Interviewer: The target is a MoaF-like domain-containing protein from Actinomycetes.

Target sequence: MTSPDAAPHPTASLPPQEDHVDGPSSTALAGAVLEYRYTRGTRYRLSFDHDGHVTFAELDAAPGGLPAPVLDYRARELRPGLVLVHWIVKPAAIHVTLAVDLTAGTVYAAAMMPPNRWEFWDSGVIDSVTRVAADGTPLPG

Starting minibinder: MSELEELKKRVVNRDNTPDEQLEVQDKLYKYMKENGLEEIDLYDEDGEFVWNQPIENLDYIGKEAKVFMSHGRTAEEFPQSFV

This is the structural model for those sequences.
């Protein structure tokens, strides 16, 4: 029996860059290392490289977890200093969207964890922003 | 209802507590492994497609959750470790 629901299933991968009808992903966060904390108390570091990748770390995490994956992200700078960014934590298929407001020093997070579409919805305060050049050299301020 | 169909219904339930969610994901992983299933299609209570669930995501989540909670963290805190 052929089901009409046999249409293509969503994947955990980001769409290819050529599928972006309004141009390439923003580089506004390239080289940025953000440390922030959610109102729920958890603290994170996000590290954006210059090649469209992001890694994350929970700063107070229990030891012994699997290494954090290197993830592809896509971003749009909605206005100077306000960046909408999205990635998928591929091994767990978690979709993460952040609004990063560098001017206000805040983040707003929306995430969904399949299969039951477990949701995370919170905001956070940015404690620090540092920048790294493409060659790995720390940049001032 | 088959064991698989029951697990598929349970695993998409948005009202599961974090402990219930991780338990059912572990059971689904074991069922899929024992029966050679690499992926399954999941549907919600209204019959709407949710997504295709690969076995690998369940294995990864289960392993990470076991380590995470073995250090005294709660299941409720686990999803936060990724966001």
């Amino acid at each position: 029996m052929t089901s009409p629901d046999a249409a293509p299933h969503p994947t955990a991968s980001l769409p290819p860059q050529e599928d972006h009808v309004d141009g390439p992903s923003s580089t506004a966060l390239a080289g940025a290392v953000l440390e922030y904390r959610y109102t729920r108390g958890t603290r994170y570091r996000l590290s954006f490289d210059h090649d469209g990748h992001v890694t994350f770390a929970e700063l107070d995490a229990a030891p012994g977890g699997l290494p954090a994956p290197v993830l592809d992200y896509r971003a749009r700078e909605l206005r100077p200093g306000l960046v909408l960014v999205h990635w998928i934590v591929k091994p767990a298929a978690i979709h993460v969207t952040l609004a990063v407001d560098l001017t206000a020093g805040t983040v707003y997070a929306a995430a969904m964890m399949p299969p039951n579409r477990w949701e995370f919805w919170d905001s956070g305060v940015i404690d620090s922003v540092t920048r790294v050049a493409a060659d790995g050299t720390p940049l001032p301020g | 209802m088959s064991e698989l169909e029951e697990l598929k219904k349970r695993v998409v339930n948005r009202d599961n507590t974090p402990d219930e969610q991780l338990e059912v994901q572990d059971k689904l992983y074991k069922y899929m492994k024992e029966n050679g299933l690499e992926e399954i299609d999941l549907y919600d209570e209204d019959g709407e497609f949710v997504w295709n669930q690969p076995i690998e995501n369940l294995d990864y989540i289960g392993k990470e959750a076991k380590v995470f909670m073995s250090h005294g963290r709660t299941a409720e805190e686990f999803p936060q470790s990724f966001v």

Designer: All structures and outcomes here are computed, not measured, and may not reflect real binding.

Interviewer: Does Q80P undermine the starting design's hold on the target?

Designer: Yes, the prediction is far worse. Binder Q80, in helix 4, packs against target F120 and hydrogen-bonds through its backbone to target Y44. Proline yields no reliable binding arrangement, perhaps because its ring distorts that backbone. The starting design remains the incumbent, our best so far.

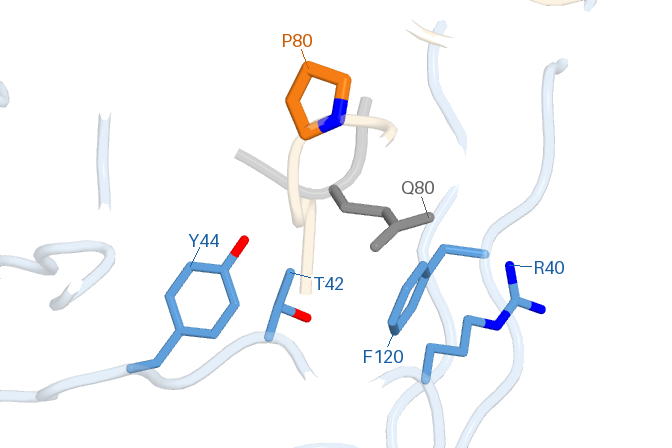
Q80P overlaid on the earlier pose near target Y44 and F120, with the old side chain gray, the new one orange and target residues blue. The close-ups each come from a single predicted structure, whose polar contacts are dashed; the text follows the consensus of the predictions, so the two can differ.

Interviewer: Tell me if Q53L compromises binding.

Designer: Yes, predicted binding is severely compromised. Binder Q53, in strand 2, only grazes target P115, yet with leucine the model cannot place the binder confidently. So faint a contact doesn't explain the loss.

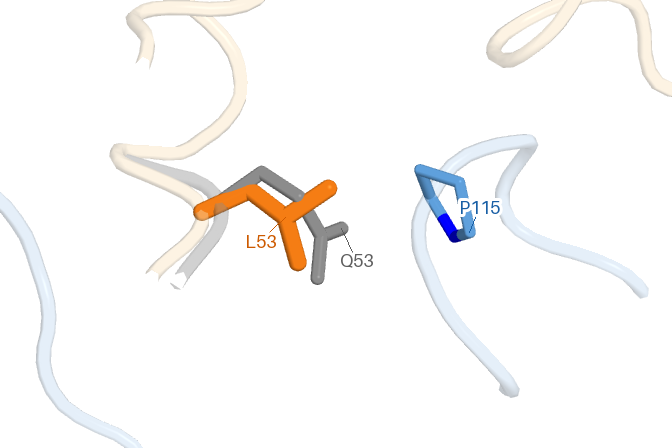
Q53L overlaid on the earlier pose beside target P115.

Interviewer: Is binding diminished in the E64Q variant?

Designer: No, it is predicted to be greatly enhanced. In helix 3, glutamine keeps the packing against target L66, though not glutamate's hydrogen bond to its backbone. Other contacts come and go, with binder W51 gaining target P115 and binder F82 gaining target A92. A neutral amide may suit this largely nonpolar loop better than a charge. E64Q becomes the incumbent.

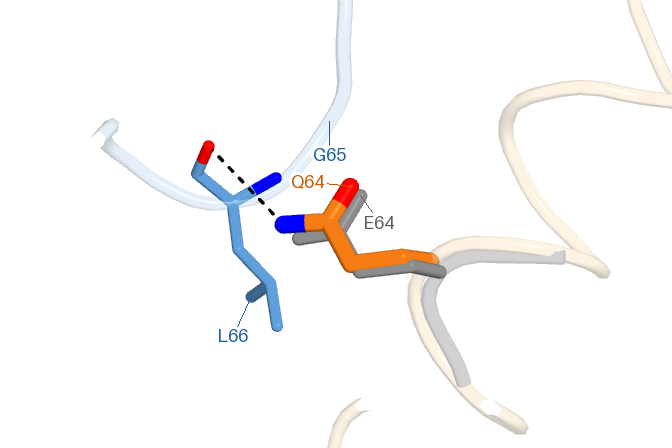
E64Q beside target G65 and L66.

Interviewer: Does the R14S variant outperform the incumbent?

Designer: No, it underperforms in the prediction. Serine in this binder loop removes a positive charge near target R117 and forms a backbone hydrogen bond with it. But R117 trades its salt bridge from binder D44 to D15, and binder Q21 stops packing on target N116. The rearrangement may cost more than the relieved repulsion is worth.

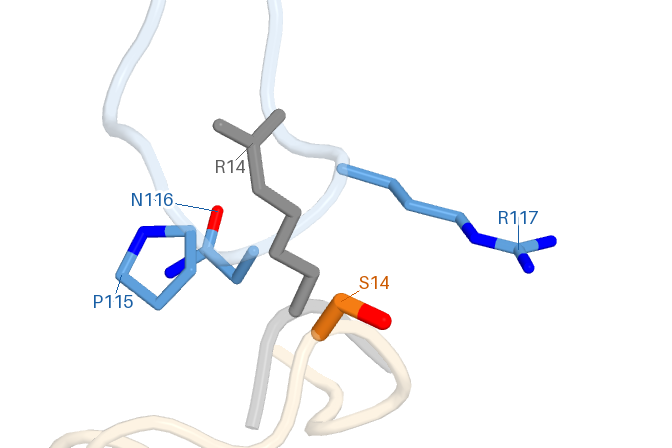
R14S near target P115, N116 and R117.

Interviewer: Explain whether the Q21Y variant gains or loses affinity.

Designer: It loses a great deal of predicted affinity. Binder Q21, in helix 2, hydrogen-bonds to target N116. Tyrosine lies against target M113 instead, and the binder shifts, losing contacts with target P114, P115 and R117. The amide probably helps hold the binder in register along this loop.

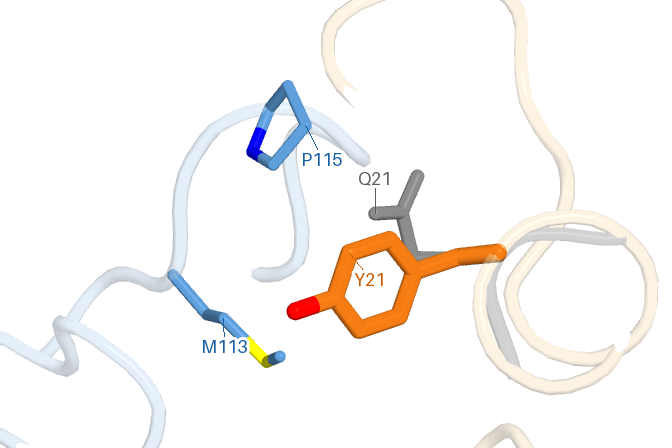
Q21Y near target M113 and P115.

Interviewer: Does F82P undermine what the incumbent does well?

Designer: Yes, badly, according to the model. Binder F82, in helix 4, nestles among target F56, V89, A92 and I94. With proline, no dependable complex emerges. It likely leaves that hydrophobic pocket unfilled and may also disturb the helix.

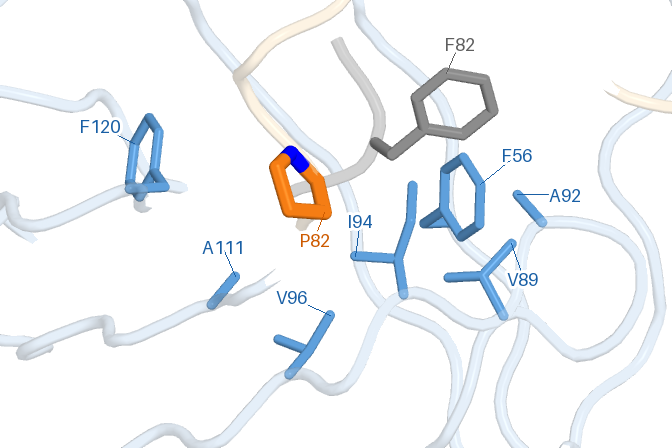
F82P among target F56, V89, A92 and I94.

Interviewer: Tell me if Q64I compromises binding.

Designer: Yes, computed binding falls sharply. Binder Q64 rests against target L66, whereas isoleucine hardly reaches it, and binder F82 loses target A92 despite gains elsewhere. Being uncharged is apparently not enough: glutamine's length and polar tip may matter too.

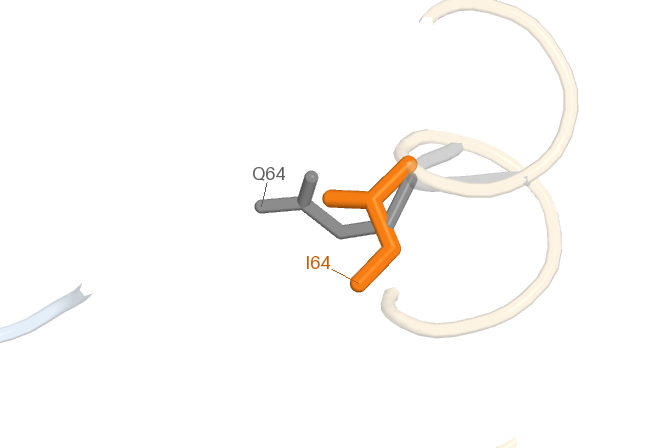
Close-up of Q64I in the binder.

Interviewer: Is binding diminished in the F68L variant?

Designer: Yes, it is expected to be diminished. Neither side chain at this helix 3 position touches the target consistently, yet binder W51, I61 and F82 each lose a contact. The ring may support the binder's own shape, though the contacts cannot establish that.

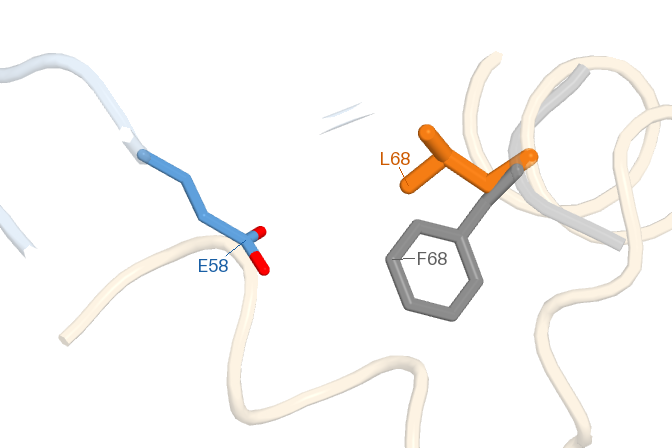
F68L near target E58.

Interviewer: Does the L42P variant outperform the incumbent?

Designer: No, it is predicted to fall far short. Binder L42, in strand 1, packs against target P115, and proline leaves the binder's placement uncertain. Lacking a backbone amide hydrogen, it could disrupt the strand's pairing.

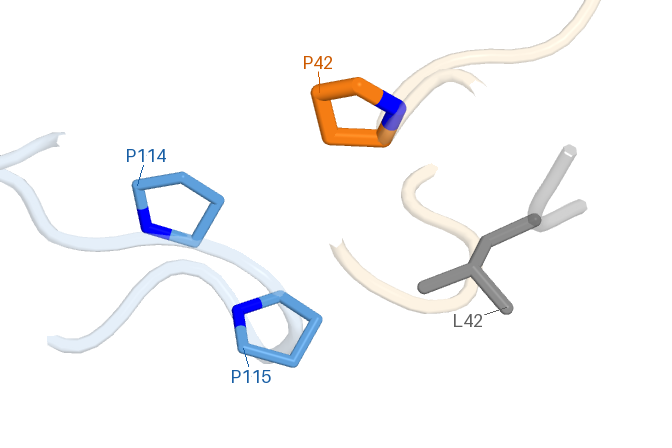
L42P overlaid on the earlier pose near target P114 and P115.

Interviewer: Explain whether L42E/Y60Q gains or loses affinity.

Designer: It loses heavily in the model, which finds no convincing arrangement. Binder L42 covers target P115, while Y60, in helix 3, covers target P91 and A92. Charged or polar replacements plausibly suit these nonpolar patches poorly, but I can't divide the blame between them.

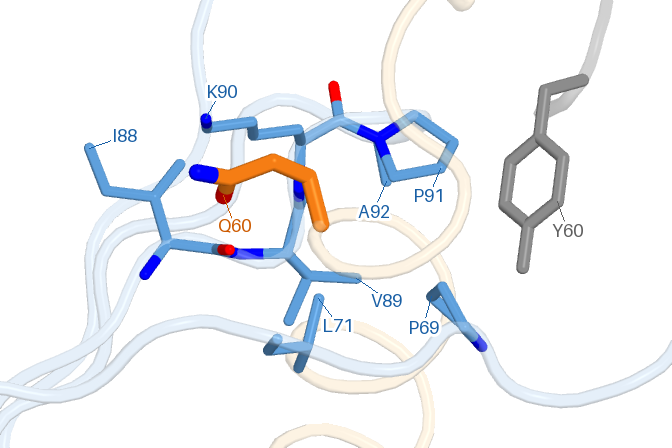
Y60Q overlaid on the earlier pose near target K90, P91 and A92.

Interviewer: Does W51Y undermine what the incumbent does well?

Designer: No, it builds on it, with better predicted binding. In strand 2, tyrosine keeps tryptophan's packing against target P114 and P115 but drops A93, and binder D44 loses its salt bridge to target R117. The smaller ring may fit the prolines more comfortably, though these contacts don't account for the gain. W51Y joins E64Q in the incumbent.

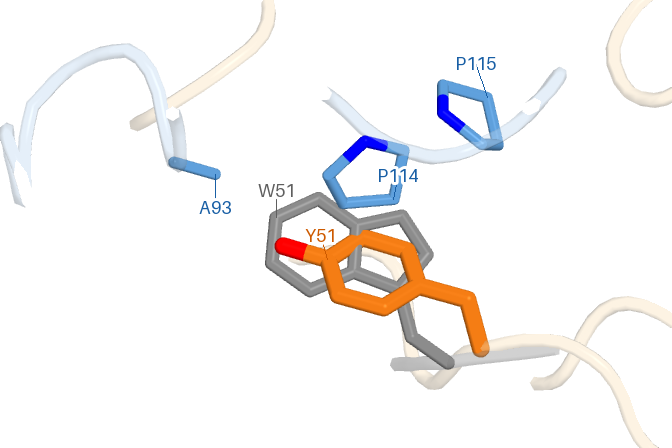
W51Y beside target A93, P114 and P115.

Interviewer: Tell me if I61F compromises binding.

Designer: Yes, modelled binding is much weaker. Phenylalanine at this helix 3 position touches target A92 and M113, just as isoleucine does. The unchanged partners offer no explanation, but the ring may be too bulky.

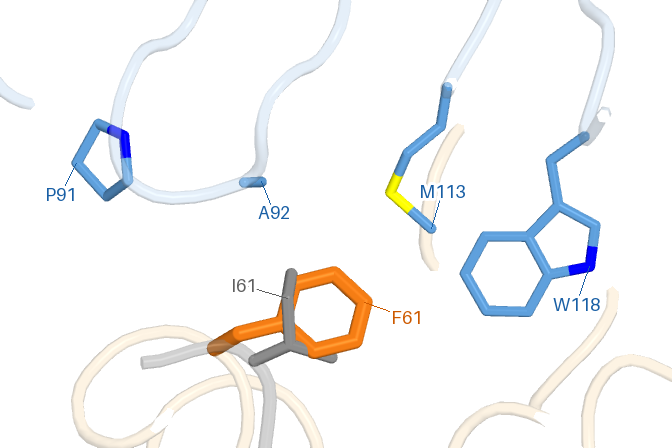
I61F near target P91, A92, M113 and W118.

Interviewer: Is binding diminished in the Q25M/S81L variant?

Designer: Yes, the model expects it to be. Binder position 25, in helix 2, only brushes the target's loop around P115 with either side chain. In helix 4, L81 gains a backbone hydrogen bond to target Y44, which serine merely skims, but neighboring F82 loses target A92. Additional contacts elsewhere don't rescue the pair, and neither mutation can be singled out.

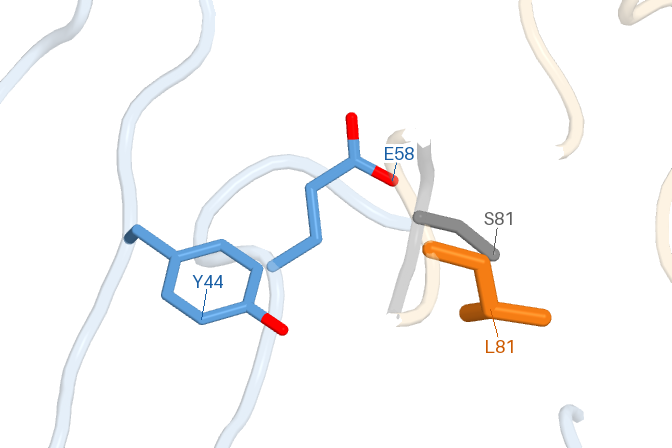
S81L near target Y44 and E58.

Interviewer: Does Y60L/P79R outperform the incumbent?

Designer: No, it is predicted to underperform. Binder L60 keeps target P91 but gives up A92, while R79, in helix 4, packs against target W118 as proline does. Binder Q80, F82 and V83 lose contacts with target F120, F56 and Y36, respectively. That loosened tail may be the cost, and either mutation could cause it.

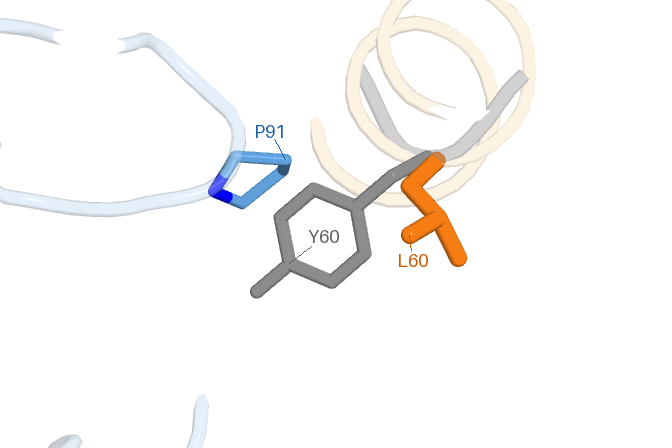
Y60L beside target P91.

Interviewer: Explain whether I61V/P79Y gains or loses affinity.

Designer: It gains predicted affinity. Binder V61 keeps target A92 and exchanges M113 for P91. Binder Y79 spreads across target I94, M113 and W118, where proline reaches only W118, and binder E76 adds a hydrogen bond to W118. The smaller valine may make room for the ring on this hydrophobic patch, but neither mutation appears alone, so the credit is shared. Both enter the incumbent.

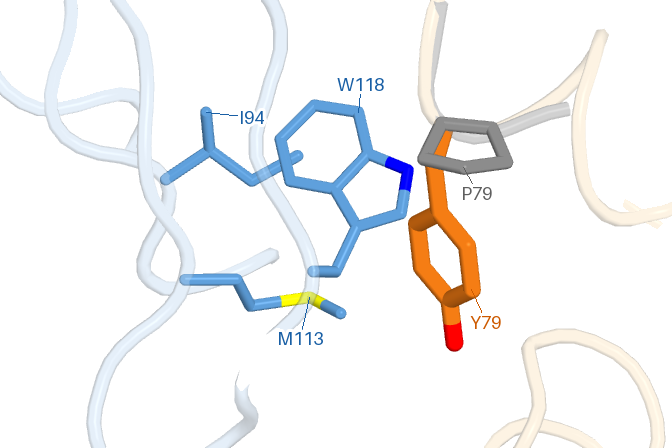
P79Y beside target I94, M113 and W118.

Interviewer: Does N57Q undermine what the incumbent does well?

Designer: Yes, the predicted loss is large. Binder N57, in helix 3, sits against target P91, while glutamine moves onto A92. Contacts around target P115 reshuffle, and binder R14 loses its backbone hydrogen bond to target R117. One extra methylene may be enough to unsettle the fit.

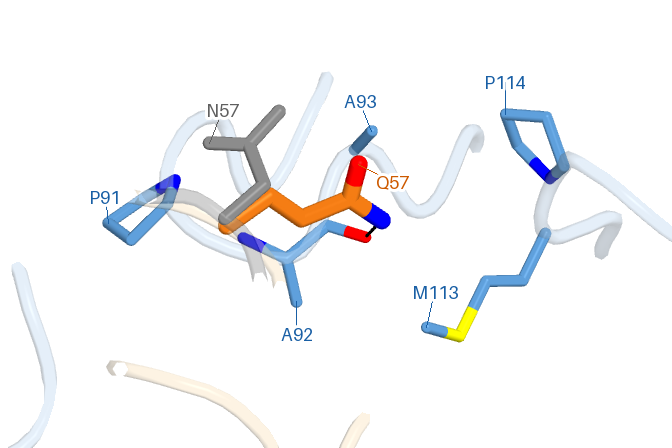
N57Q near target P91, A92 and A93.

Interviewer: Which design comes out best overall?

Designer: W51Y/I61V/E64Q/P79Y, which is predicted to bind far better than the start, with a confidently modelled interface.

Final sequence: MSELEELKKRVVNRDNTPDEQLEVQDKLYKYMKENGLEEIDLYDEDGEFVYNQPIENLDYVGKQAKVFMSHGRTAEEFYQSFV

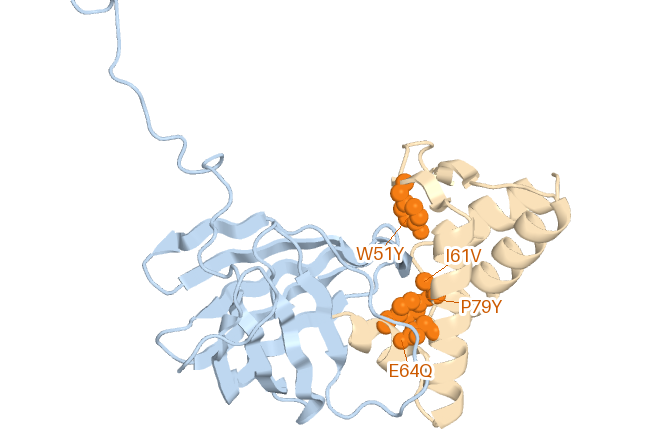
The final complex, with the target pale blue, the binder pale orange and the side chains that differ from the start as orange spheres.

Interviewer: What does this target want from a binder?

Designer: The predictions favor a hydrophobic tail. Binder Y79 covers target I94, M113 and W118, F82 fills the pocket by target F56 and V89, and V83 packs against target V96, A111 and F120. Backbone hydrogen bonds from binder Q80 and V83 reach target Y44, Y36 and Y38.

In binder helix 3, they favor short asparagine at 57, aromatic Y60 and a compact aliphatic residue at 61 against the target's P91–A92 patch, with neutral glutamine at 64 beside target L66. Around the target's P114–R117 loop, they favor tyrosine at binder 51, the amide of Q21, and keeping R14 and L42.

They disfavor proline at binder 42, 80 or 82, large rings at 21 or 61, extra length at 57, and isoleucine at 64. Binder Q53 and F68 are best kept too, since leucine at either weakens predicted binding even though they make little direct contact.